# A minibinder against a Pikeienuella monooxygenase

The binder covers a largely helical surface of an antibiotic biosynthesis monooxygenase from Pikeienuella. A tryptophan and its nonpolar neighbours form part of this surface, with charged side chains at the edges. All structures and outcomes below are computed, so each change in binding is a prediction rather than a measurement.

Target sequence: MIVITGEIEFHPEDAWPAMSAALAMMESSAAEDGCFVYRFYADILNPRRFRVYEEWRDEAALQAHFRSPHMAVFQEKLGKLRVLDRRLYRMSVDVVASLGAGAGGV

Starting binder, 94 residues: DEEERRERIREAMLMLRSALGDPDFKKLKKRIKNGEKLTPSERRLARLFYVFKRAVLAELAEALAEEGHHGHRHHGDDDEEDERWERRRRRRRQ

Structure prediction before any mutation:
Amino acid sequence: MIVITGEIEFHPEDAWPAMSAALAMMESSAAEDGCFVYRFYADILNPRRFRVYEEWRDEAALQAHFRSPHMAVFQEKLGKLRVLDRRLYRMSVDVVASLGAGAGGV
Amino acid sequence: DEEERRERIREAMLMLRSALGDPDFKKLKKRIKNGEKLTPSERRLARLFYVFKRAVLAELAEALAEEGHHGHRHHGDDDEEDERWERRRRRRRQ
């Protein structure tokens, strides 16, 4: 499993266009084969700063995502916006274990 | 500190303005005003706007409340500029 996560911050004049583009990207990406999670989260204290979190089955799924028409649309929209900070990380994950709520915690 | 607070206010106002020119948002506002039924996608965008607006207004309200703690006036920028000009003039005479 591949995890992509990081933060992107936009100029205040681009705050709404950035959030609107992120919503459209989430909707399109969630429908992709091999996408387990694709979400943007706005910073509570800075609504023009987002955390992206993505879970992909394998490299093939991720590469198909990069070639998707909605990725091209998203990148075109971002190209018109002023990105002030962008830090993205890719992680290979071998084991995923739920910490679940457990029926009593004892 | 005071400059940081003014920048927060300015940024909040810029963020609110960023939605005004968005064609998709303008279309959505018109449909809402006309009482038209929204698609699921349009309802999500409408909810997103209200969340966005609330976050920005909360930031603005906080910055304005902190302004009162410094005994601030309505024309602080003009007063600062005048004082800066006066300081420069005095230095040149020395």
């Amino acid at each position: 499993m591949i995890v992509i996560t990081g933060e992107i911050e936009f100029h205040p004049e681009d705050a709404w266009p950035a959030m609107s583009a992120a919503l459209a990207m989430m909707e399109s990406s969630a429908a992709e084969d091999g996408c387990f999670v694709y979400r943007f989260y706005a910073d509570i204290l800075n609504p023009r700063r987002f955390r992206v979190y993505e879970e992909w089955r394998d490299e093939a799924a991720l590469q198909a995502h990069f070639r998707s028409p909605h990725m091209a649309v998203f990148q075109e929209k971002l190209g018109k916006l002023r990105v002030l900070d962008r830090r993205l990380y890719r992680m290979s994950v071998d084991v995923v274990a739920s910490l679940g709520a457990g029926a009593g915690g004892v | 500190d005071e400059e940081e607070r003014r920048e927060r206010i300015r940024e909040a106002m810029l963020m609110l303005r960023s939605a005004l020119g968005d064609p998709d948002f303008k279309k959505l506002k018109k449909r809402i005003k006309n009482g038209e039924k929204l698609t699921p996608s349009e309802r999500r965008l409408a909810r997103l706007f209200y969340v966005f607006k609330r976050a920005v207004l909360a930031e603005l309200a906080e910055a304005l409340a902190e302004e009162g703690h410094h005994g601030h006036r309505h024309h602080g920028d003009d007063d600062e500029e005048d004082e800066r000009w006066e300081r420069r003039r005095r230095r040149r005479r020395q």

The starting design, which is the first lead, approaches target Trp16 with helices 1 and 3 and a loop residue, Asp22. Helix 1 also lies against target Pro12 and Glu13. Salt bridges join binder Glu11 to target Arg48, and binder Arg44 to target Glu27. Each variant is built on the current lead, and residues belong to the binder unless marked as the target's.

## The loop and the faces of helices 1 and 3

Once p.Asp22Leu is made, the binder is predicted to grip the target far more loosely than the current lead does. Asp22 packs against target Trp16 and hydrogen-bonds to it, whereas the variant has no reliable docked arrangement. Leucine's side chain cannot form hydrogen bonds, which suggests that this loop position needs a polar group.

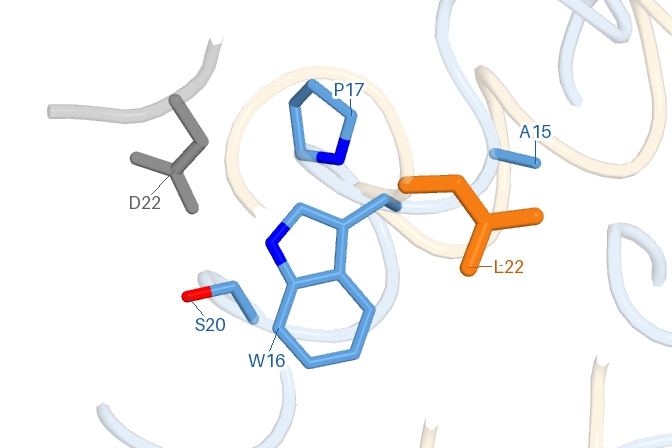
The p.Asp22Leu variant overlaid on the earlier pose near target Trp16 and Pro17, with the old side chain gray, the new one orange and target residues blue. Throughout, dashed lines are the polar contacts of just the one model drawn; the text goes by what most predictions agree on, which may be fewer bonds.

The variant combining p.Glu11Phe, p.Leu14Met and p.Asp22Glu is expected to show far weaker binding than the current lead. It cannot be placed on the target with confidence. Phenylalanine cannot reproduce the Glu11 salt bridge, methionine alters the side chain resting on target Pro12 and Glu13, and glutamate lengthens the loop's hydrogen-bonding partner. Any of these could contribute.

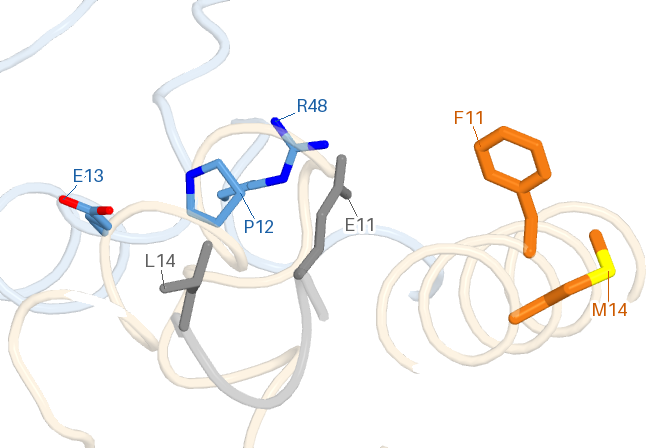
Substitutions p.Glu11Phe and p.Leu14Met overlaid on the earlier pose, with target Pro12, Glu13 and Arg48.

Next is the binder carrying p.Phe49Tyr, which is predicted to outperform the current lead in binding the target. This helix 3 position packs against target Trp16 with either ring. The added hydroxyl has no identified partner, so the contacts do not explain the gain. Tyr49 is carried forward.

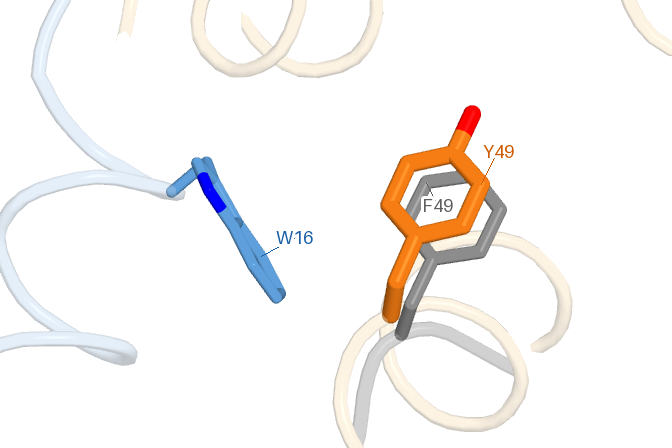
Substitution p.Phe49Tyr beside target Trp16.

With p.Glu11Phe, p.Arg44Gln and p.Glu59Asp in place, the modelled grip is far looser than that of the current lead. No dependable pose emerges. Glu59, in helix 3, has no persistent target contact, but the other substitutions remove the charges that pair with target Arg48 and Glu27. Losing these flanking salt bridges is a plausible cause.

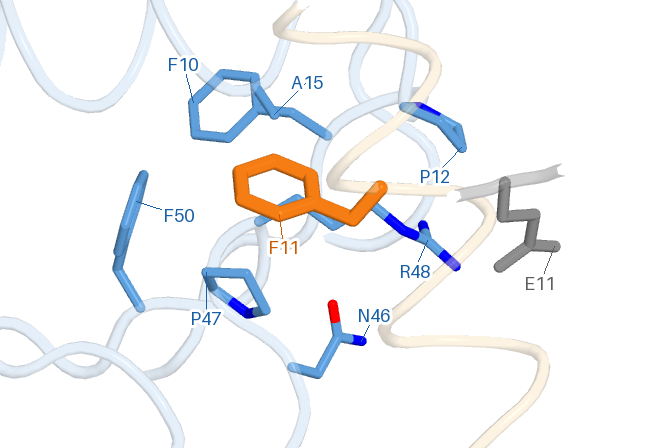
Substitution p.Glu11Phe overlaid on the earlier pose, near target Pro12, Pro47 and Arg48.

## Helix 1 and the rim of the tryptophan site

The p.Ser18Gly, p.Leu20Arg and p.Lys29Met variant is expected to bind more strongly than the current lead. Ser18, in helix 1, packs against target Glu13 and Asp14 and hydrogen-bonds to the backbone of target Trp16, while glycine only grazes target Glu13 and Pro17. Positions 20 and 29, in helices 1 and 2, make no lasting target contact before or after.

Elsewhere, Arg17 gains a salt bridge to target Glu13, and Met15 leaves target Ala15. A small adjustment of helix 1 may favor the new charge pair, although no single substitution can be credited. All three enter the lead.

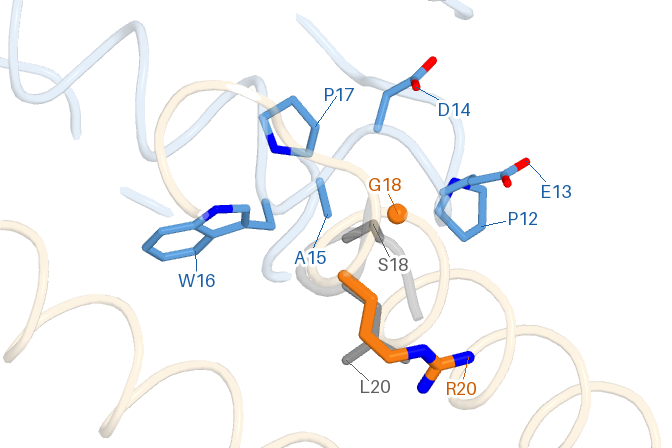
Substitutions p.Ser18Gly and p.Leu20Arg beside target residues Pro12 to Pro17.

The binder carrying the reversion p.Tyr49Phe roughly matches the current lead in predicted binding. Both rings again rest on target Trp16, so the hydroxyl appears to matter little in this background, despite the earlier gain. The lead keeps Tyr49.

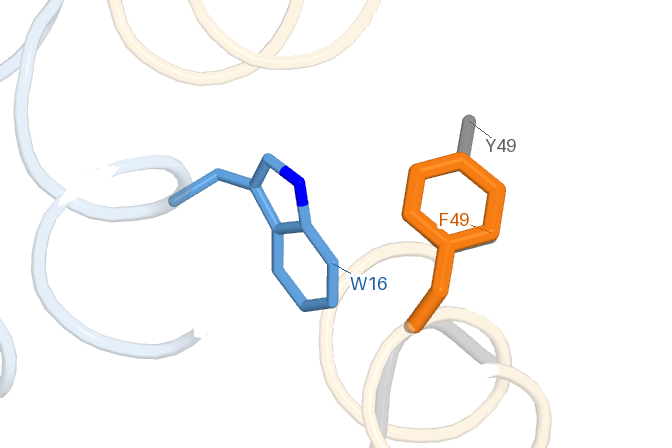
Substitution p.Tyr49Phe beside target Trp16.

Once p.Leu14Tyr and p.Arg17Ser are made, the binder is expected to hold the target more loosely than the current lead does. Tyrosine retains leucine's contacts with target Pro12 and Glu13 and also reaches target His11. Serine, short and neutral, only brushes target Glu13. The lost salt bridge may outweigh the wider packing, though the tyrosine could itself be unfavorable.

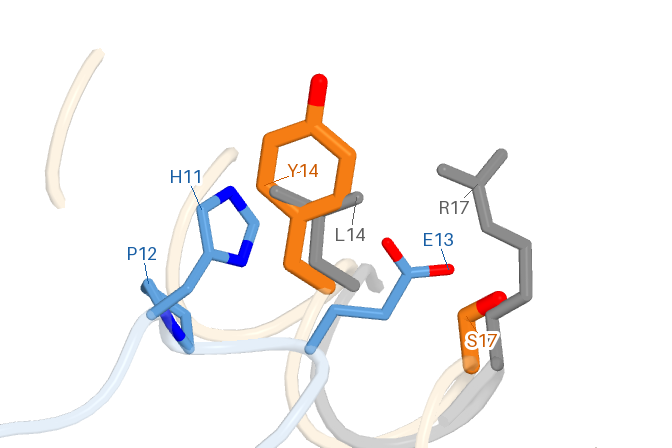
Substitutions p.Leu14Tyr and p.Arg17Ser with target His11, Pro12 and Glu13.

## The nonpolar patch and its charged edges

The p.Phe52Glu variant is predicted to bind far more weakly than the current lead. Phe52 extends from helix 3 across target Ala15, Trp16 and Met19, whereas glutamate scarcely meets the tryptophan. Met15 regains target Ala15, but Asp22 loses target Trp16 and the Arg44 salt bridge breaks. A carboxylate suits this nonpolar patch poorly, and the disturbance appears to spread across the interface.

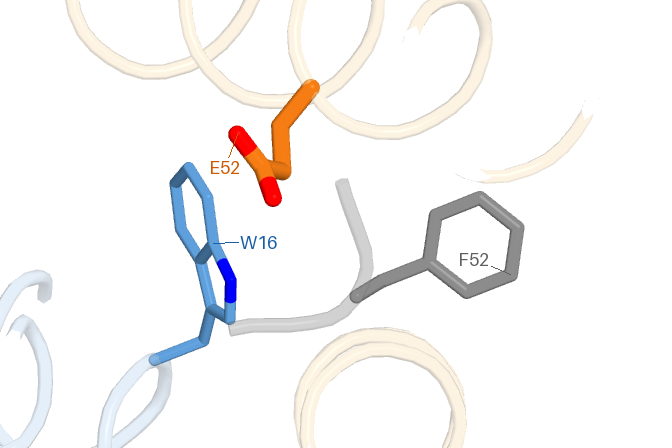
Substitution p.Phe52Glu near target Trp16, with the old binder overlaid on the new pose.

The binder carrying p.Asp24Arg and p.Phe52Leu falls far below the current lead in computed binding. Its position on the target is uncertain. In the lead, Asp24 of helix 2 forms a salt bridge with target Lys77, which arginine would tend to repel. Leucine keeps position 52 nonpolar but lacks the broad ring, and the two effects cannot be separated.

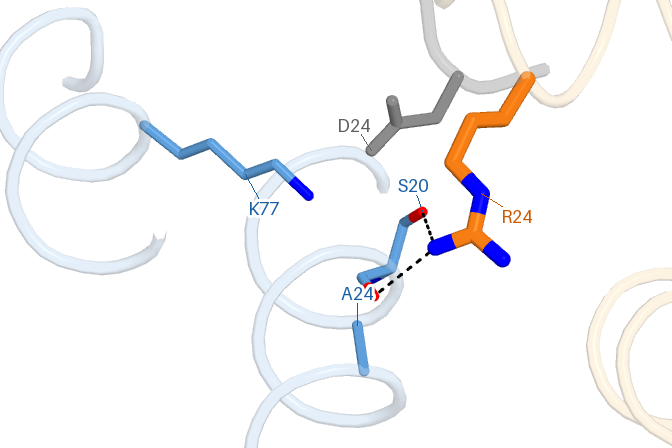
Substitution p.Asp24Arg with target Ser20, Ala24 and Lys77.

After p.Glu11Tyr, p.Leu14His and p.Arg89Ile, the predicted grip is far looser than that of the current lead. Tyr11 packs against target Ala15, Pro47 and Arg48 and hydrogen-bonds to the backbone of target Pro47, but offers no salt bridge. His14 keeps leucine's partners, and position 89, in helix 4, stays out of steady contact.

The binder shifts: Met15 trades target Pro12 and Arg48 for target Ala15, Trp16 and Met19, and Arg17 loses its salt bridge. The new packing seemingly cannot make up for the charge pairs along helix 1.

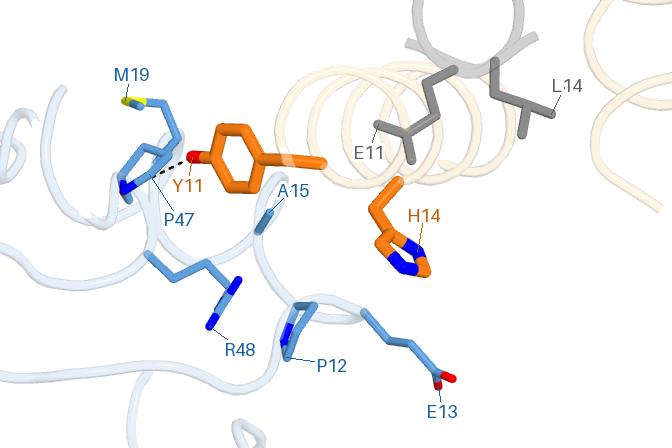
Substitutions p.Glu11Tyr and p.Leu14His near target Pro12, Glu13, Pro47 and Arg48, with the old binder overlaid on the new pose.

The p.Leu45Ile variant is expected to show binding on par with the current lead. From helix 3, leucine touches target Trp16, Ser20 and Leu23, while isoleucine keeps only the tryptophan. Arg44 gains packing against target Glu27. Covering the tryptophan with an aliphatic side chain may be sufficient here. The lead retains Leu45.

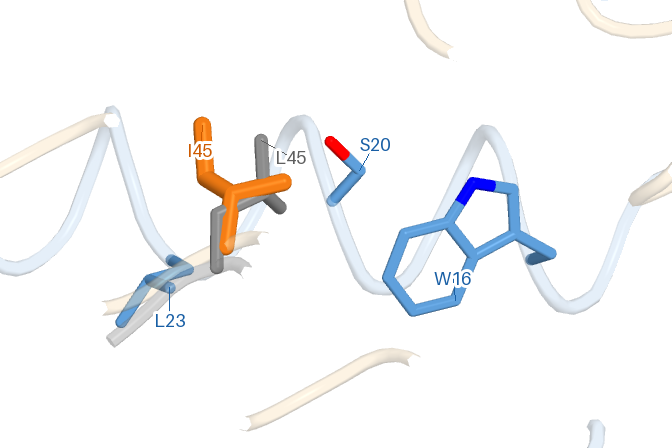
Substitution p.Leu45Ile with target Trp16, Ser20 and Leu23.

The binder carrying p.Glu11Gly is predicted to underperform the current lead by a wide margin. Glycine loses the salt bridge to target Arg48 and hardly touches target Pro12. Met15 picks up target Ala15 and Trp16, while Asp22 and Arg44 lose their polar links. This lone substitution suggests that Glu11 helps position the whole binder, in keeping with the aromatic replacements there. Glycine may also destabilize the helix.

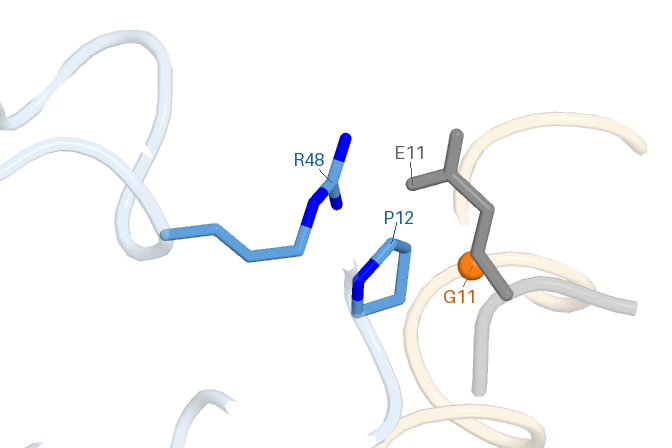
Substitution p.Glu11Gly with target Pro12 and Arg48.

## Side chains around target Trp16

Once p.Ala19Tyr and p.Tyr49Lys are made, the binder is predicted to grip more loosely than the current lead does. Both positions still contact target Trp16, and Arg17 adds packing against target Glu13, so the contacts alone do not account for the decline. Tyrosine may crowd the space alanine occupies in helix 1, or lysine may cover the tryptophan less well than a ring.

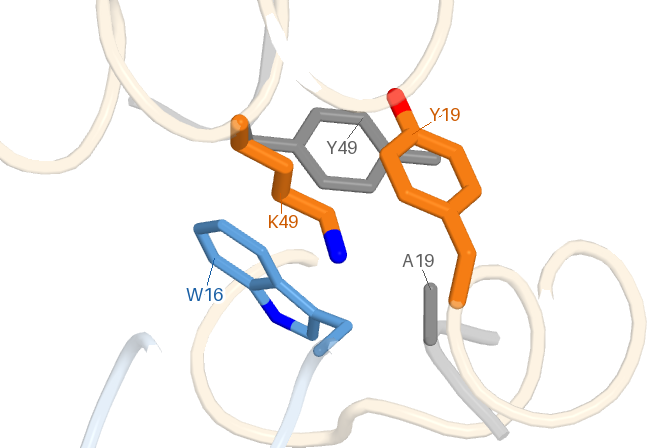
Substitutions p.Ala19Tyr and p.Tyr49Lys beside target Trp16.

The p.Met15Leu, p.Ala19Val and p.Arg89Phe variant is predicted to show weaker binding than the current lead. Leu15 keeps methionine's contact with target Pro12 but not with target Arg48. Val19 still meets target Trp16, and position 89 has no steady partner. Glu11 gains packing on target Arg48 and Asp22 a hydrogen bond to target Ser20, but Phe52 loses target Ala15. Branched side chains may fit this face of helix 1 less closely.

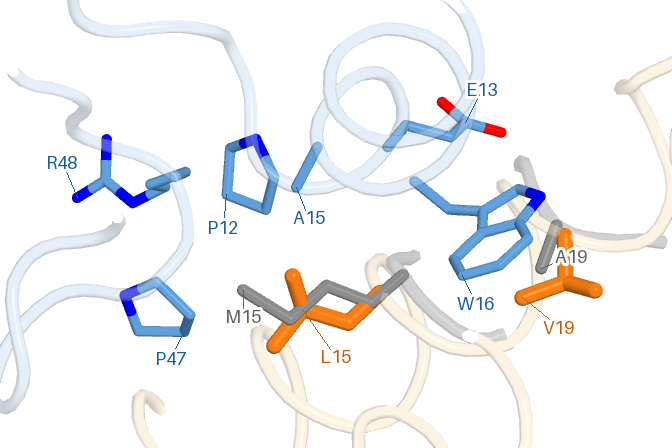
Substitutions p.Met15Leu and p.Ala19Val near target Pro12, Trp16 and Arg48.

The binder carrying p.Arg44Ala and p.Tyr49His trails the current lead greatly in modelled binding. Alanine gives up the salt bridge to target Glu27, while histidine remains against target Trp16. Asp22 loses the tryptophan, Met15 moves from target Arg48 to target Ala15 and Trp16, and Leu45 gains target Met19. The missing charge pair and the smaller, more polar ring could each unsettle helix 3.

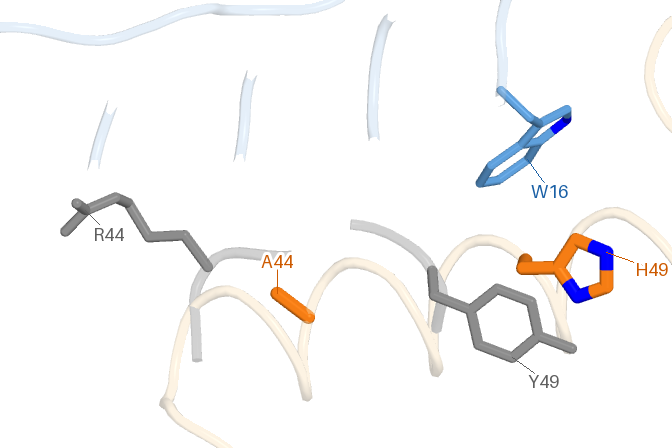
Substitutions p.Arg44Ala and p.Tyr49His near target Trp16, with the old binder overlaid on the new pose.

With p.Phe52Val, the binder is expected to hold the target far more loosely than the current lead does. Valine keeps none of the ring's contacts with target Ala15, Trp16 and Met19. Asp22 again loses the tryptophan, and Met15 exchanges target Arg48 for target Ala15. Since valine is nonpolar, position 52 appears to need reach and area as well as hydrophobicity.

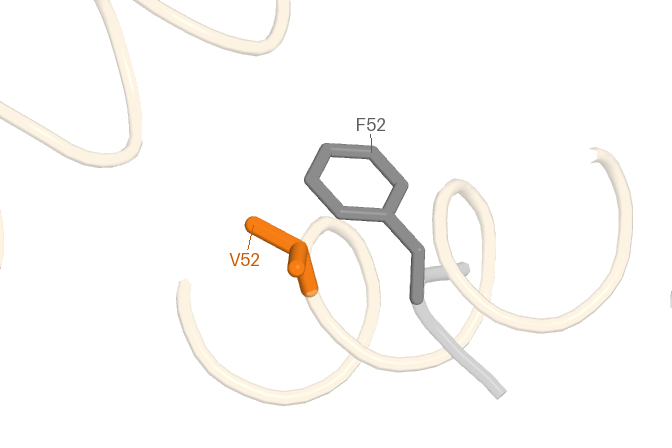
Substitution p.Phe52Val, with the old binder overlaid on the new pose.

The p.Asp22Asn, p.Arg44Met and p.Leu48Ile variant is predicted to bind more weakly than the current lead. Asn22 packs against target Trp16 and Pro17 without the hydrogen bond. Met44 forfeits its salt bridge and only skims target Leu23. Leu48, in helix 3, spans target Trp16, Met19 and Leu23, but isoleucine keeps just the methionine.

Leu28 and the Leu45 backbone now engage target Trp16, and Glu11 packs on target Arg48, while Tyr49 loses the tryptophan and Asp24 its salt bridge. The rearrangement apparently fails to offset these losses.

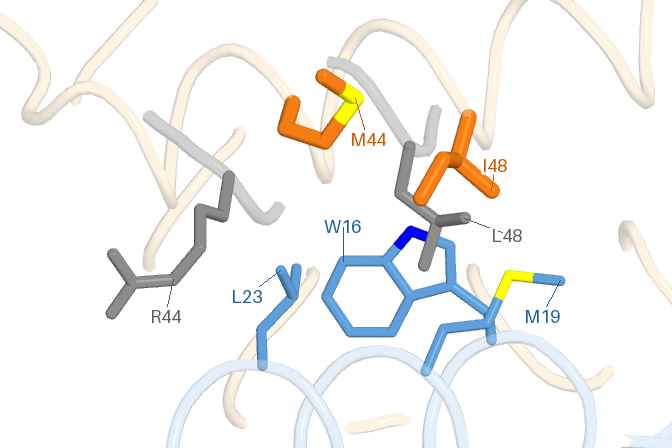
Substitutions p.Arg44Met and p.Leu48Ile near target Trp16, Met19 and Leu23, with the old binder overlaid on the new pose.

The binder carrying p.Met13Lys and p.Phe25Leu outperforms the current lead in predicted binding. Position 13, in helix 1, has no persistent target contact with either side chain. In helix 2, Leu25 packs against target Trp16, which phenylalanine only grazes. Met15 regains target Ala15, and the Asp24 salt bridge to target Lys77 disappears. A closer fit around the tryptophan is a plausible explanation, though Lys13 may contribute indirectly. Both substitutions are kept.

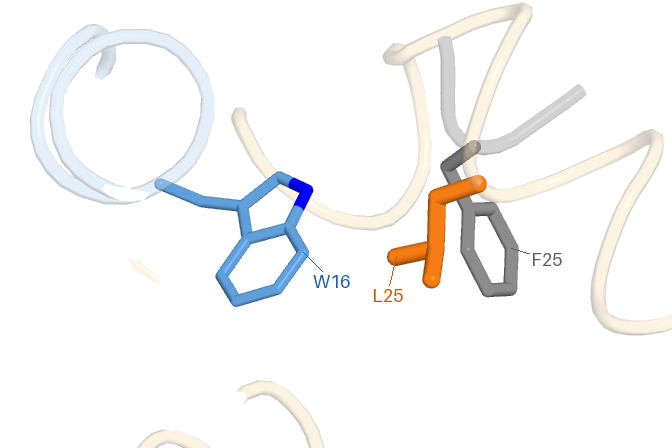
Substitution p.Phe25Leu beside target Trp16.

## The assembled interface

This last variant is the best overall. It carries p.Met13Lys, p.Ser18Gly, p.Leu20Arg, p.Phe25Leu, p.Lys29Met and p.Phe49Tyr, has a confidently modelled interface, and is predicted to bind far better than the starting design.

Final sequence: DEEERRERIREAKLMLRGARGDPDLKKLMKRIKNGEKLTPSERRLARLYYVFKRAVLAELAEALAEEGHHGHRHHGDDDEEDERWERRRRRRRQ

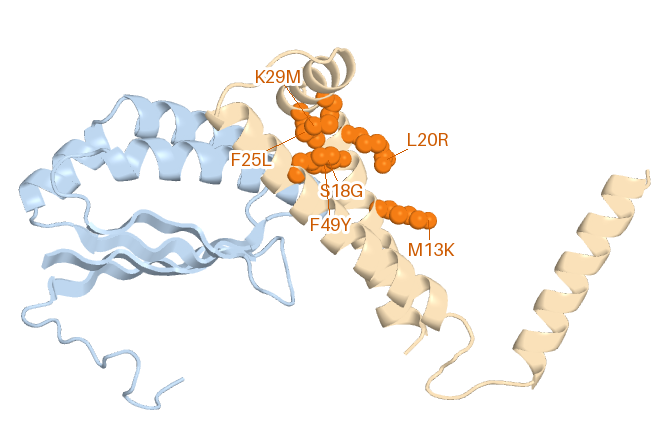
The final complex, with the target pale blue, the binder pale orange and side chains that differ from the start as orange spheres.

The predictions favor a binder that encloses target Trp16. The clearest preferences, each from a single substitution, are a broad nonpolar ring at position 52, aspartate in the loop at 22, and glutamate at 11, facing target Arg48. Phenylalanine or tyrosine suits position 49, and leucine or isoleucine suits 45.

Evidence from combined substitutions supports a small residue at 19, leucines at 14, 25 and 48, and methionine at 15. It also supports arginines at 17 and 44, opposite target Glu13 and Glu27. The Ser18 hydrogen bond and the Asp24 salt bridge appear dispensable.

The predictions argue against shrinking or charging position 52, making position 22 nonpolar, and trading the salt bridges of Glu11, Arg17 or Arg44 for extra packing.